The surface that this binder covers is rich in acidic side chains and spans helices and neighbouring loops of a bacterial DUF7660 domain-containing protein. The binder is an antibody Fv, a pair of heavy and light variable domains. All structures and binding outcomes here are computed predictions, not laboratory measurements.

Target sequence: MNTKEINTRDDFIKFLENLSSNARNNRSEWESKDLPSYFESMASWVEDMDGYYLNQKLPVPENVNWTFIADILMAARVYE

Starting design: VH: EVTLKESGPALVKPTQTLTLTCTFSGFSGSMKKARVGWIRQPPGKALEWLANIYPKDINFYNPSLKNRLTISKDTSKNQVVLTMTNMDPVDTATYYCARIESFHYDVWGQGTMVTVSS VL: DIQMTQSPSSLSASVGDRVTITCLASEDIDNGLAWYQQKPGKAPKLLIYAADNLESGVPSRFSGSGSGTDYTLTISSLQPEDFATYYCQQSRLGLWTFGGGTKVEIK

This is the structural model for those sequences.
């Protein structure tokens, strides 16, 4: 799933449906094993996220947008 | 209780490369999750931020010291390593490592003094 | 780079005095500011994080305030163990910066 293409409300709805399907069908690829650890990973990634954007030569998000929320949700699957 | 300890040479000659290690004690978590910074302080002068390392090899460096600094993890040894190239007498300082908690340093090592002279 | 201007660079005060130390950031740091205390020959110690949150174990006479670019550390009644050098540190956008320090000396 490419979060750079998630720019509208409709894009984000489809993204969430795909993420739900991925969590059901590819659970072994998720390092977060339950909701508490998923939220913990989400918090840790948001704390460190400046590096993700700066290392890709992208602006660090200063406001919430659909792409940014999608980035958080994708990272939280595997971020430590 | 987590503690950090810096180790490395006390004396370095000009132009040489400094390598410092920060070793964790009392840490039960994965080094993959470790978040650590390096800070230096010349004698009688202010603290100067050098670098931070985060999970997934996300690293930040003081722009004033660009290209001279490399920070990395050695997870097999529970260590964070700082390398600083082309040392000069002005780089004489106490070097600290510290644990990053959110956006600050909550646990500091005791520091190691590095003197750069001929 | 965000620069931190800390003032004063030094001050003399008596036990019981109210002491204020300021840090001015060159741009908005959105409360991403910490305060540290350092005694001679020792590593710095965290006092305040996120502008106004007192670290566990730090005496309540220490307080932080401010927003945007202007931040202040206050010691409401200076004690003998508070004679030290104080540093602010900003953390906006991954590139951290310390202030120049304020040495608090006995009058």
């Amino acid at each position: 799933m490419n979060t750079k293409e998630i720019n509208t409300r409709d894009d984000f709805i489809k993204f969430l449906e795909n993420l739900s399907s991925n969590a059901r069908n590819n659970r072994s690829e998720w390092e977060s094993k339950d909701l508490p650890s998923y939220f913990e990973s989400m918090a840790s990634w948001v704390e460190d996220m400046d590096g993700y954007y700066l290392n890709q030569k992208l602006p660090v998000p200063e406001n919430v947008n659909w792409t940014f929320i999608a980035d958080i949700l994708m990272a939280a699957r595997v971020y430590e | 209780e987590v503690t950090l300890k810096e180790s490395g040479p006390a004396l370095v000659k000009p132009t040489q490369t400094l390598t410092l290690t920060c070793t964790f004690s009392g840490f039960s978590g994965s080094m993959k999750k470790a978040r650590v910074g390096w800070i230096r302080q010349p004698p009688g002068k202010a603290l100067e931020w050098l670098a931070n390392i985060y999970p997934k090899d996300i690293n930040f460096y003081n722009p004033s010291l660009k290209n001279r600094l490399t920070i990395s993890k050695d997870t097999s040894k529970n260590q964070v390593v700082l390398t600083m190239t082309n040392m000069d007498p002005v780089d004489t300082a106490t070097y600290y490592c510290a644990r990053i908690e959110s956006f600050h340093y909550d646990v500091w090592g005791q520091g190691t003094m590095v003197t750069v002279s001929s | 780079d965000i620069q931190m201007t800390q003032s004063p660079s030094s001050l003399s005060a008596s036990v019981g005095d109210r002491v204020t130390i300021t840090c001015l950031a060159s741009e908005d740091i959105d409360n991403g500011l910490a305060w540290y205390q350092q005694k001679p020959g020792k590593a710095p110690k965290l006092l305040i994080y996120a502008a106004d949150n007192l670290e566990s174990g730090v005496p309540s006479r220490f307080s932080g305030s401010g927003s945007g670019t202007d931040y202040t550390l206050t010691i409401s009644s200076l004690q003998p163990e508070d004679f030290a050098t104080y540093y602010c540190q900003q953390s906006r956008l991954g590139l951290w910066t310390f202030g120049g320090g304020t040495k608090v000396e006995i009058k």

Binder residues carry the prefix H: for the heavy chain or L: for the light chain, and target residues have no prefix. Numbering runs sequentially along each chain and follows no antibody scheme. Each trial makes one mutation in the running best, which at first is the starting design.

## Trial 1: H:F60→M

H:F60, in CDR-H2, rests against the target's D50, G51 and L54. With H:F60→M, does the binder become less sticky?

No, it is predicted to become stickier, and this variant becomes the running best. Methionine touches the same residues, while elsewhere H:R35 and H:K56 gain bonds to E80 and backbone hydrogen bonds to E47 and D50 disappear. A slimmer side chain may fit this helical surface more easily than a ring.

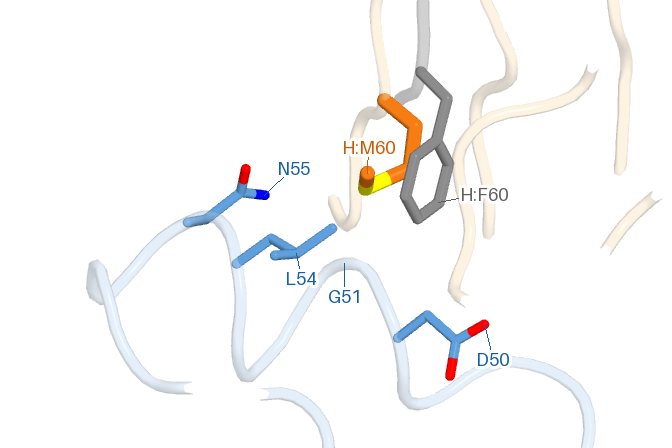
H:F60→M, with the old side chain in gray, the new one in orange, and target residues D50, G51, L54 and N55 in blue. In every panel, a dashed line is a polar contact in that particular model; some don't hold up in repeat predictions, and the text doesn't count them.

## Trial 2: H:N59→K

Next door, H:N59 makes a backbone hydrogen bond to N55. Does H:N59→K give the target a stronger partner?

No, a far weaker one is predicted, with no reliable placement on the target. The lysine's contacts are therefore unknown, but the shorter, neutral asparagine may help shape this part of the loop.

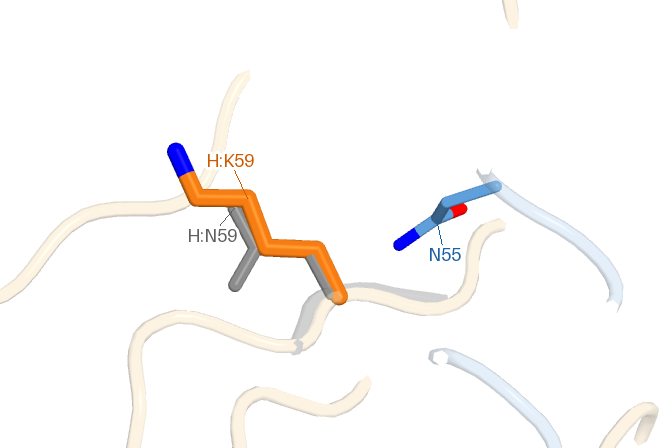
H:N59→K laid onto the earlier design's pose, beside the target's N55.

## Trial 3: H:F103→L

In CDR-H3, H:F103 lies against E47. After H:F103→L, how well does this binder bind?

Far less well, according to the prediction, and its position becomes uncertain. Leucine is also hydrophobic, which suggests that the ring's size or flat face matters.

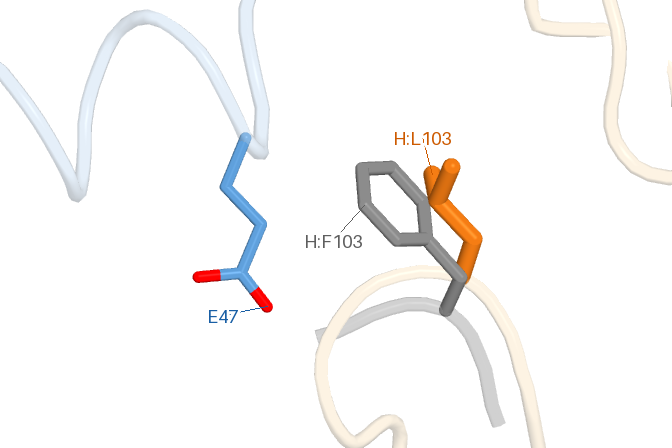
H:F103→L beside the target's E47.

## Trial 4: H:K56→E

H:K56, in CDR-H2, forms salt bridges with E31 and E80 and leans on Y79 and E80. Is H:K56→E harmful or helpful?

Very harmful to predicted binding, and no dependable complex emerges. Reversing the charge probably turns attraction to these glutamates into repulsion.

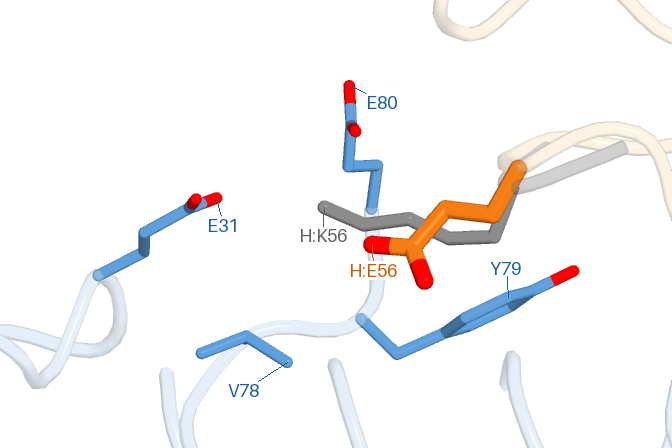
H:K56→E overlaid on the earlier design's pose, with the target's E31, V78, Y79 and E80.

## Trial 5: H:I58→Y

H:I58, also in CDR-H2, touches W45 and G51. Would you estimate that H:I58→Y improves, impairs or maintains binding?

It likely maintains predicted binding, so isoleucine stays. Tyrosine keeps those contacts, hydrogen-bonds to W45 and reaches D48, Y52 and Y79. Meanwhile H:R35 and H:K56 each give up a contact with E80, so gains and losses may cancel.

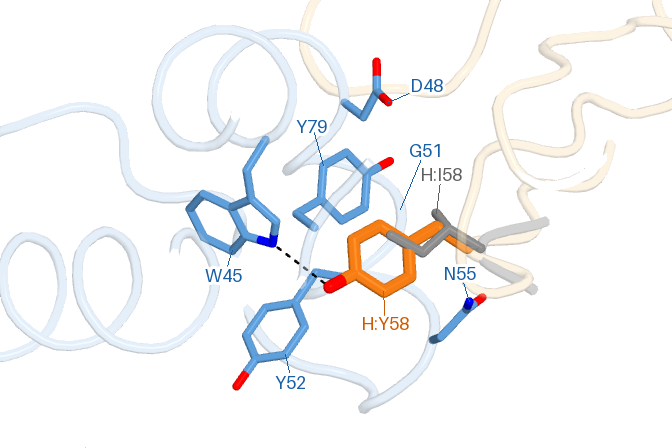
H:I58→Y among the target's W45, D48, G51, Y52, N55 and Y79.

## Trial 6: H:F103→N

H:F103→N replaces the ring beside E47 with a small polar amide. What is the expected outcome?

Probably diminished binding, and the model cannot place the binder with confidence. The predicted loss is smaller than with leucine, so hydrophobicity alone does not explain this position. Both results point to a preference for the aromatic ring.

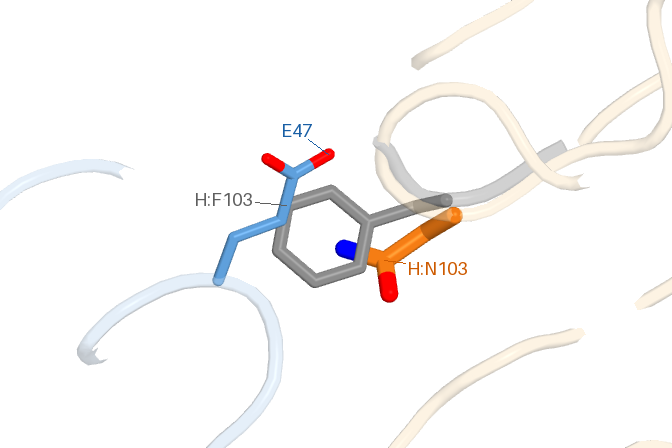
H:F103→N next to the target's E47.

## Trial 7: H:K56→R

H:K56→R keeps the positive charge that pairs with E31 and E80, alongside Y79. Does the binder become less sticky?

No, it is predicted to be about equally sticky, and lysine stays. Arginine retains the E31 salt bridge and the Y79 contact, but trades the E80 bridge for a hydrogen bond to the backbone of V78. Given the glutamate result, charge seems to matter more than exact shape.

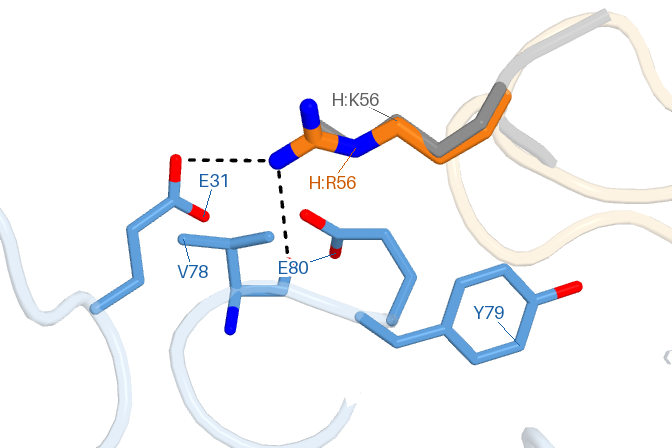
H:K56→R with the target's E31, V78, Y79 and E80.

## Trial 8: H:K33→N

H:K33, in CDR-H1, sits against E80. Does H:K33→N give the target a stronger partner than the running best?

No, a roughly equivalent one is predicted, and the mutation is not kept. Asparagine still touches E80 and adds a hydrogen bond to it, while H:K56 loses its hold on that residue. A positive charge appears dispensable at this position.

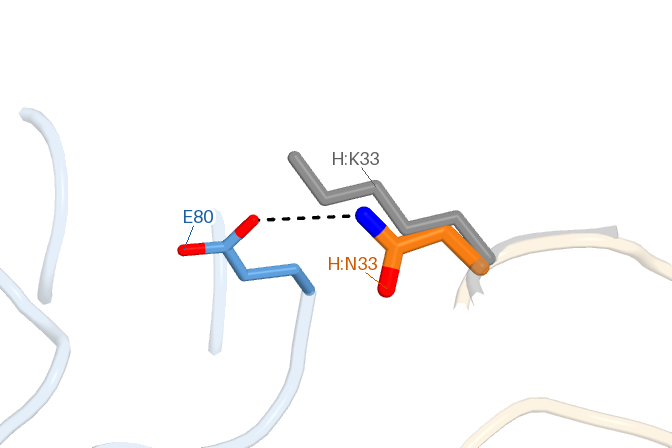
H:K33→N beside the target's E80.

## Trial 9: L:R92→E

In CDR-L3, L:R92 forms a salt bridge with E62, on a target loop. After L:R92→E, how well does the binder bind?

It is expected to bind far less well, and its placement is unreliable. The likely cause is that two negative charges now meet where opposite charges paired.

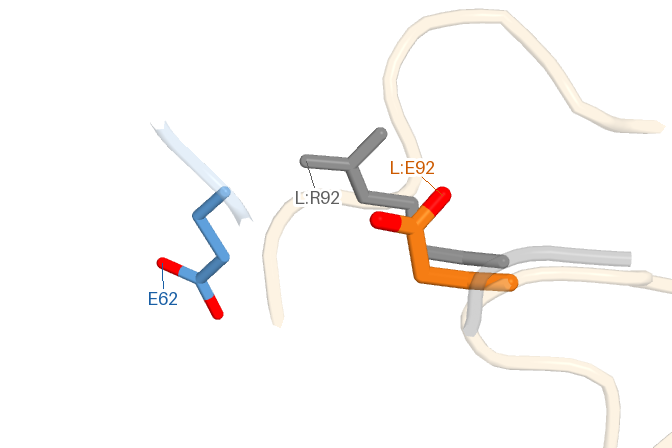
L:R92→E near the target's E62.

## Trial 10: L:L93→I

The adjacent L:L93 contacts V60 and E62. Is L:L93→I harmful or helpful?

Helpful, the prediction says, and this becomes the running best. Isoleucine leaves those residues and only grazes D50. Elsewhere H:I58 gains contact with D48, L:L95 leaves L54, and H:R35 loses its hydrogen bond to E80. These shifts do not clearly explain the gain.

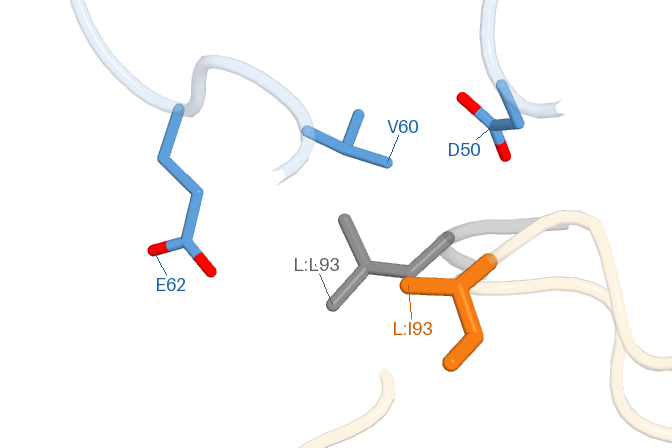
L:L93→I with the target's D50, V60 and E62.

## Trial 11: H:P55→A

H:P55, in CDR-H2, nestles against Y79 and E80. Does H:P55→A improve, impair or maintain binding?

It is predicted to impair binding. Alanine keeps the Y79 contact and makes a backbone hydrogen bond to D48, but no longer reaches E80. Nearby contacts rearrange, with H:R35 gaining a salt bridge to E47 as H:S102 loses its hydrogen bond there. Proline's rigid ring may hold the loop in a better-fitting shape.

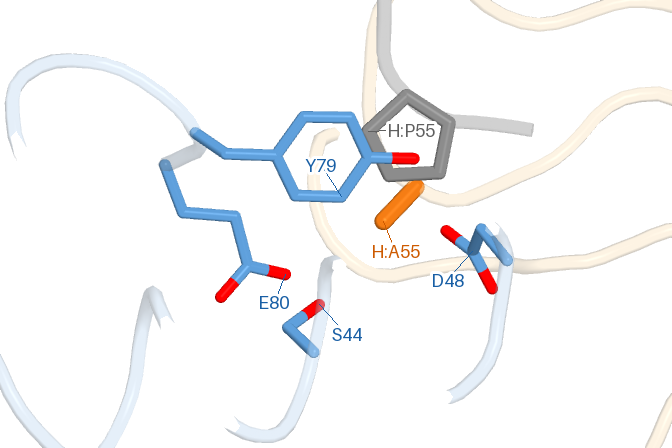
H:P55→A with the target's S44, D48, Y79 and E80.

## Trial 12: L:R92→F

L:R92→F puts a neutral ring in place of the arginine paired with E62. What is the expected binding outcome?

Greatly diminished binding is predicted, with no trustworthy arrangement of the complex. Since phenylalanine and glutamate both fare badly, avoiding repulsion seems insufficient, and the salt bridge itself probably matters.

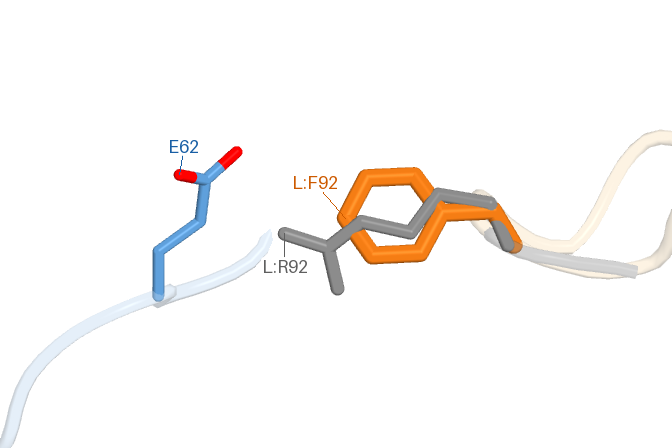
L:R92→F laid onto the earlier design's pose, near the target's E62.

## Trial 13: H:M60→V

In the running best, H:M60 touches G51 and L54. With H:M60→V, does the binder become less sticky?

No, it becomes stickier in the prediction, and valine is carried forward. It only brushes G51 and L54, while L:L95 regains L54 and H:I58 leaves D48. The trend from phenylalanine through methionine to valine suggests that less bulk lets the surfaces settle together.

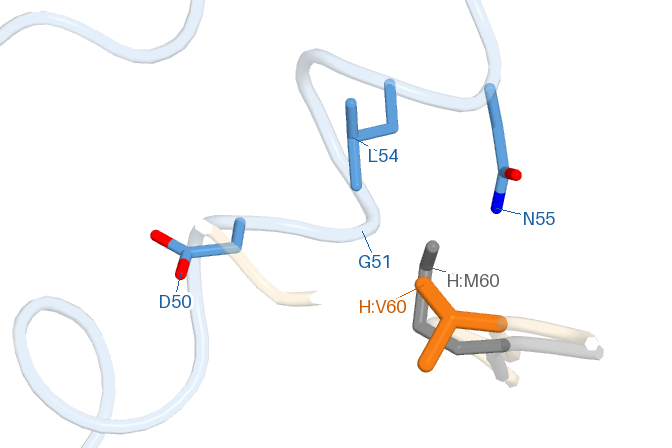
H:M60→V facing the target's D50, G51, L54 and N55.

## Trial 14: L:G94→E

L:G94, in CDR-L3, hydrogen-bonds through its backbone to D50. Does L:G94→E give the target a stronger partner?

No, a much weaker one is predicted. Glutamate touches L54, but the D50 bond disappears, as do the bridge from L:R92 to E62 and the contact of L:L95 with L54. Both added bulk and negative charge could be responsible.

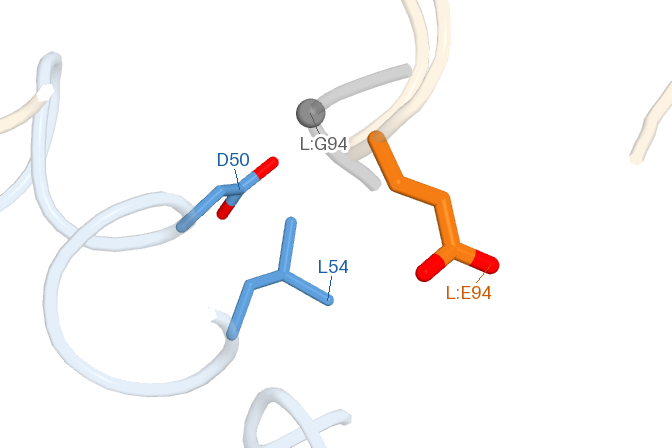
L:G94→E beside the target's D50 and L54.

## Trial 15: L:G94→R

L:G94→R gives the same D50-bonded position a positive side chain. How well does the binder bind now?

Far less well than the running best, by prediction. Arginine keeps the backbone bond and reaches L54 and V60, yet L:L95 again loses L54, and H:P55 loses E80. With both charges disfavored, glycine's small size or backbone freedom is probably what counts.

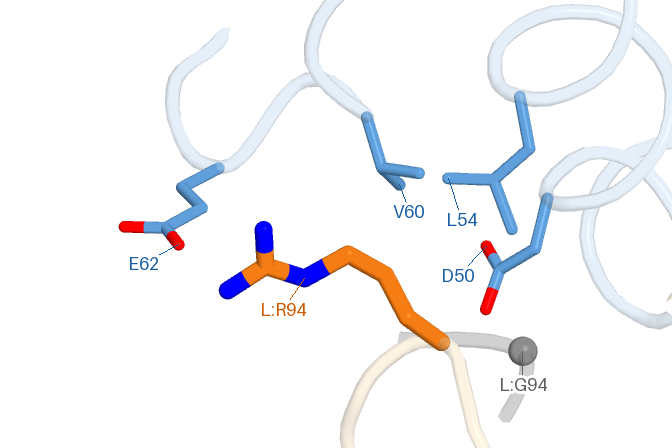
L:G94→R with the target's D50, L54, V60 and E62.

## Trial 16: L:G32→R

L:G32, in CDR-L1, makes no consistent contact with the target. Is L:G32→R harmful or helpful?

Helpful to predicted binding, and the mutation joins the running best. Arginine makes no lasting contact either, though H:I58 returns to D48. Direct contacts do not explain the gain, which might reflect a change in loop shape or distant attraction to the acidic surface.

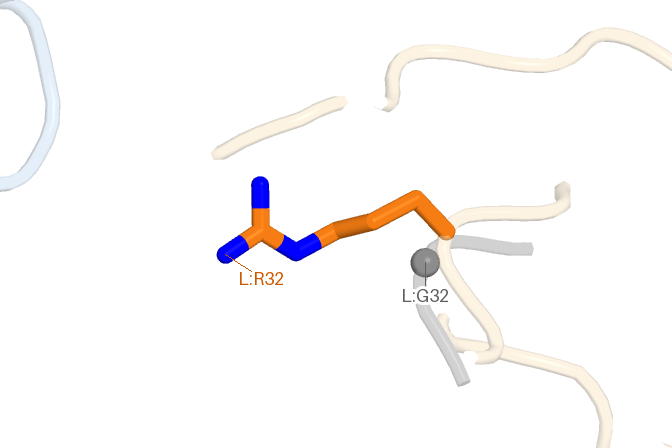
L:G32→R, with no target residue close enough to be drawn.

## Trial 17: H:Y54→I

H:Y54, in CDR-H2, presses against D48. Would you expect H:Y54→I to improve, impair or maintain binding?

It is predicted to impair binding severely. Isoleucine still touches D48, so the contacts alone do not account for the loss. A branched aliphatic side chain may fill this space less well than tyrosine's flat ring.

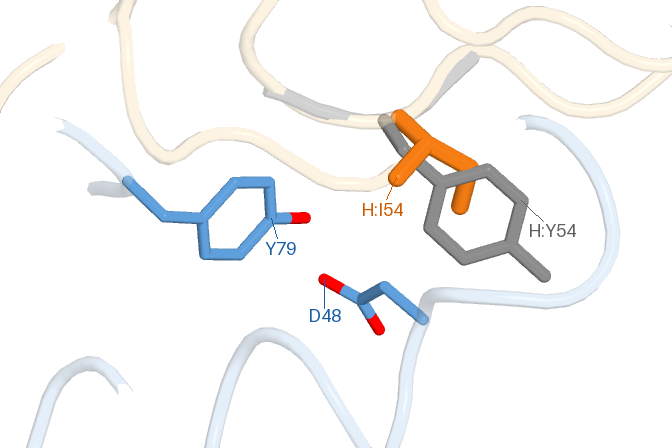
H:Y54→I with the target's D48 and Y79.

## The overall best

The best design of the series carries H:F60→V + L:G32→R + L:L93→I. It is predicted to bind far better than the start, and its interface is modelled with moderate confidence.

Final design: VH: EVTLKESGPALVKPTQTLTLTCTFSGFSGSMKKARVGWIRQPPGKALEWLANIYPKDINVYNPSLKNRLTISKDTSKNQVVLTMTNMDPVDTATYYCARIESFHYDVWGQGTMVTVSS VL: DIQMTQSPSSLSASVGDRVTITCLASEDIDNRLAWYQQKPGKAPKLLIYAADNLESGVPSRFSGSGSGTDYTLTISSLQPEDFATYYCQQSRIGLWTFGGGTKVEIK

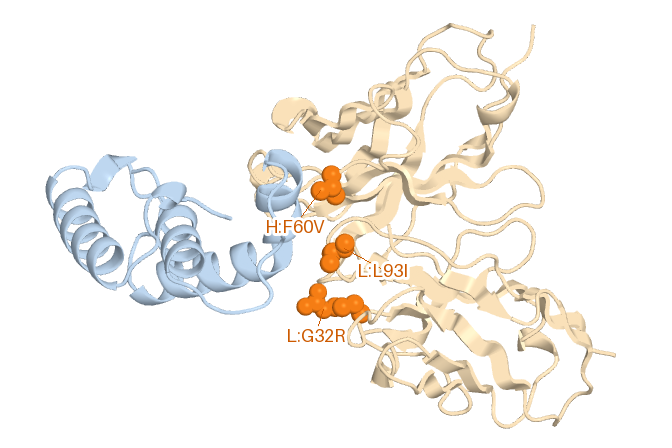
The whole final complex, with the target in pale blue, the binder in pale orange, and side chains that differ from the start as orange spheres.

## What this target wants

The predictions favor positive side chains opposite the target's acids: lysine or arginine at H:56 for E31, and arginine at L:92 for E62. H:R35 also forms salt bridges with E47 and D48, although no trial tests it. They favor aromatic rings at H:54 and H:103, against D48 and E47, along with proline at H:55, asparagine at H:59 and glycine at L:94.

Around these positions, they prefer a compact valine at H:60, isoleucine at L:93 and arginine at L:32, none of which makes much direct contact. H:33 tolerates asparagine and H:58 tolerates tyrosine, whose extra contacts bring no predicted gain. The changes to avoid, by these predictions, are reversing the charge at H:56, removing or reversing it at L:92, giving up the rings at H:54 and H:103, and putting lysine at H:59 or a long charged side chain at L:94.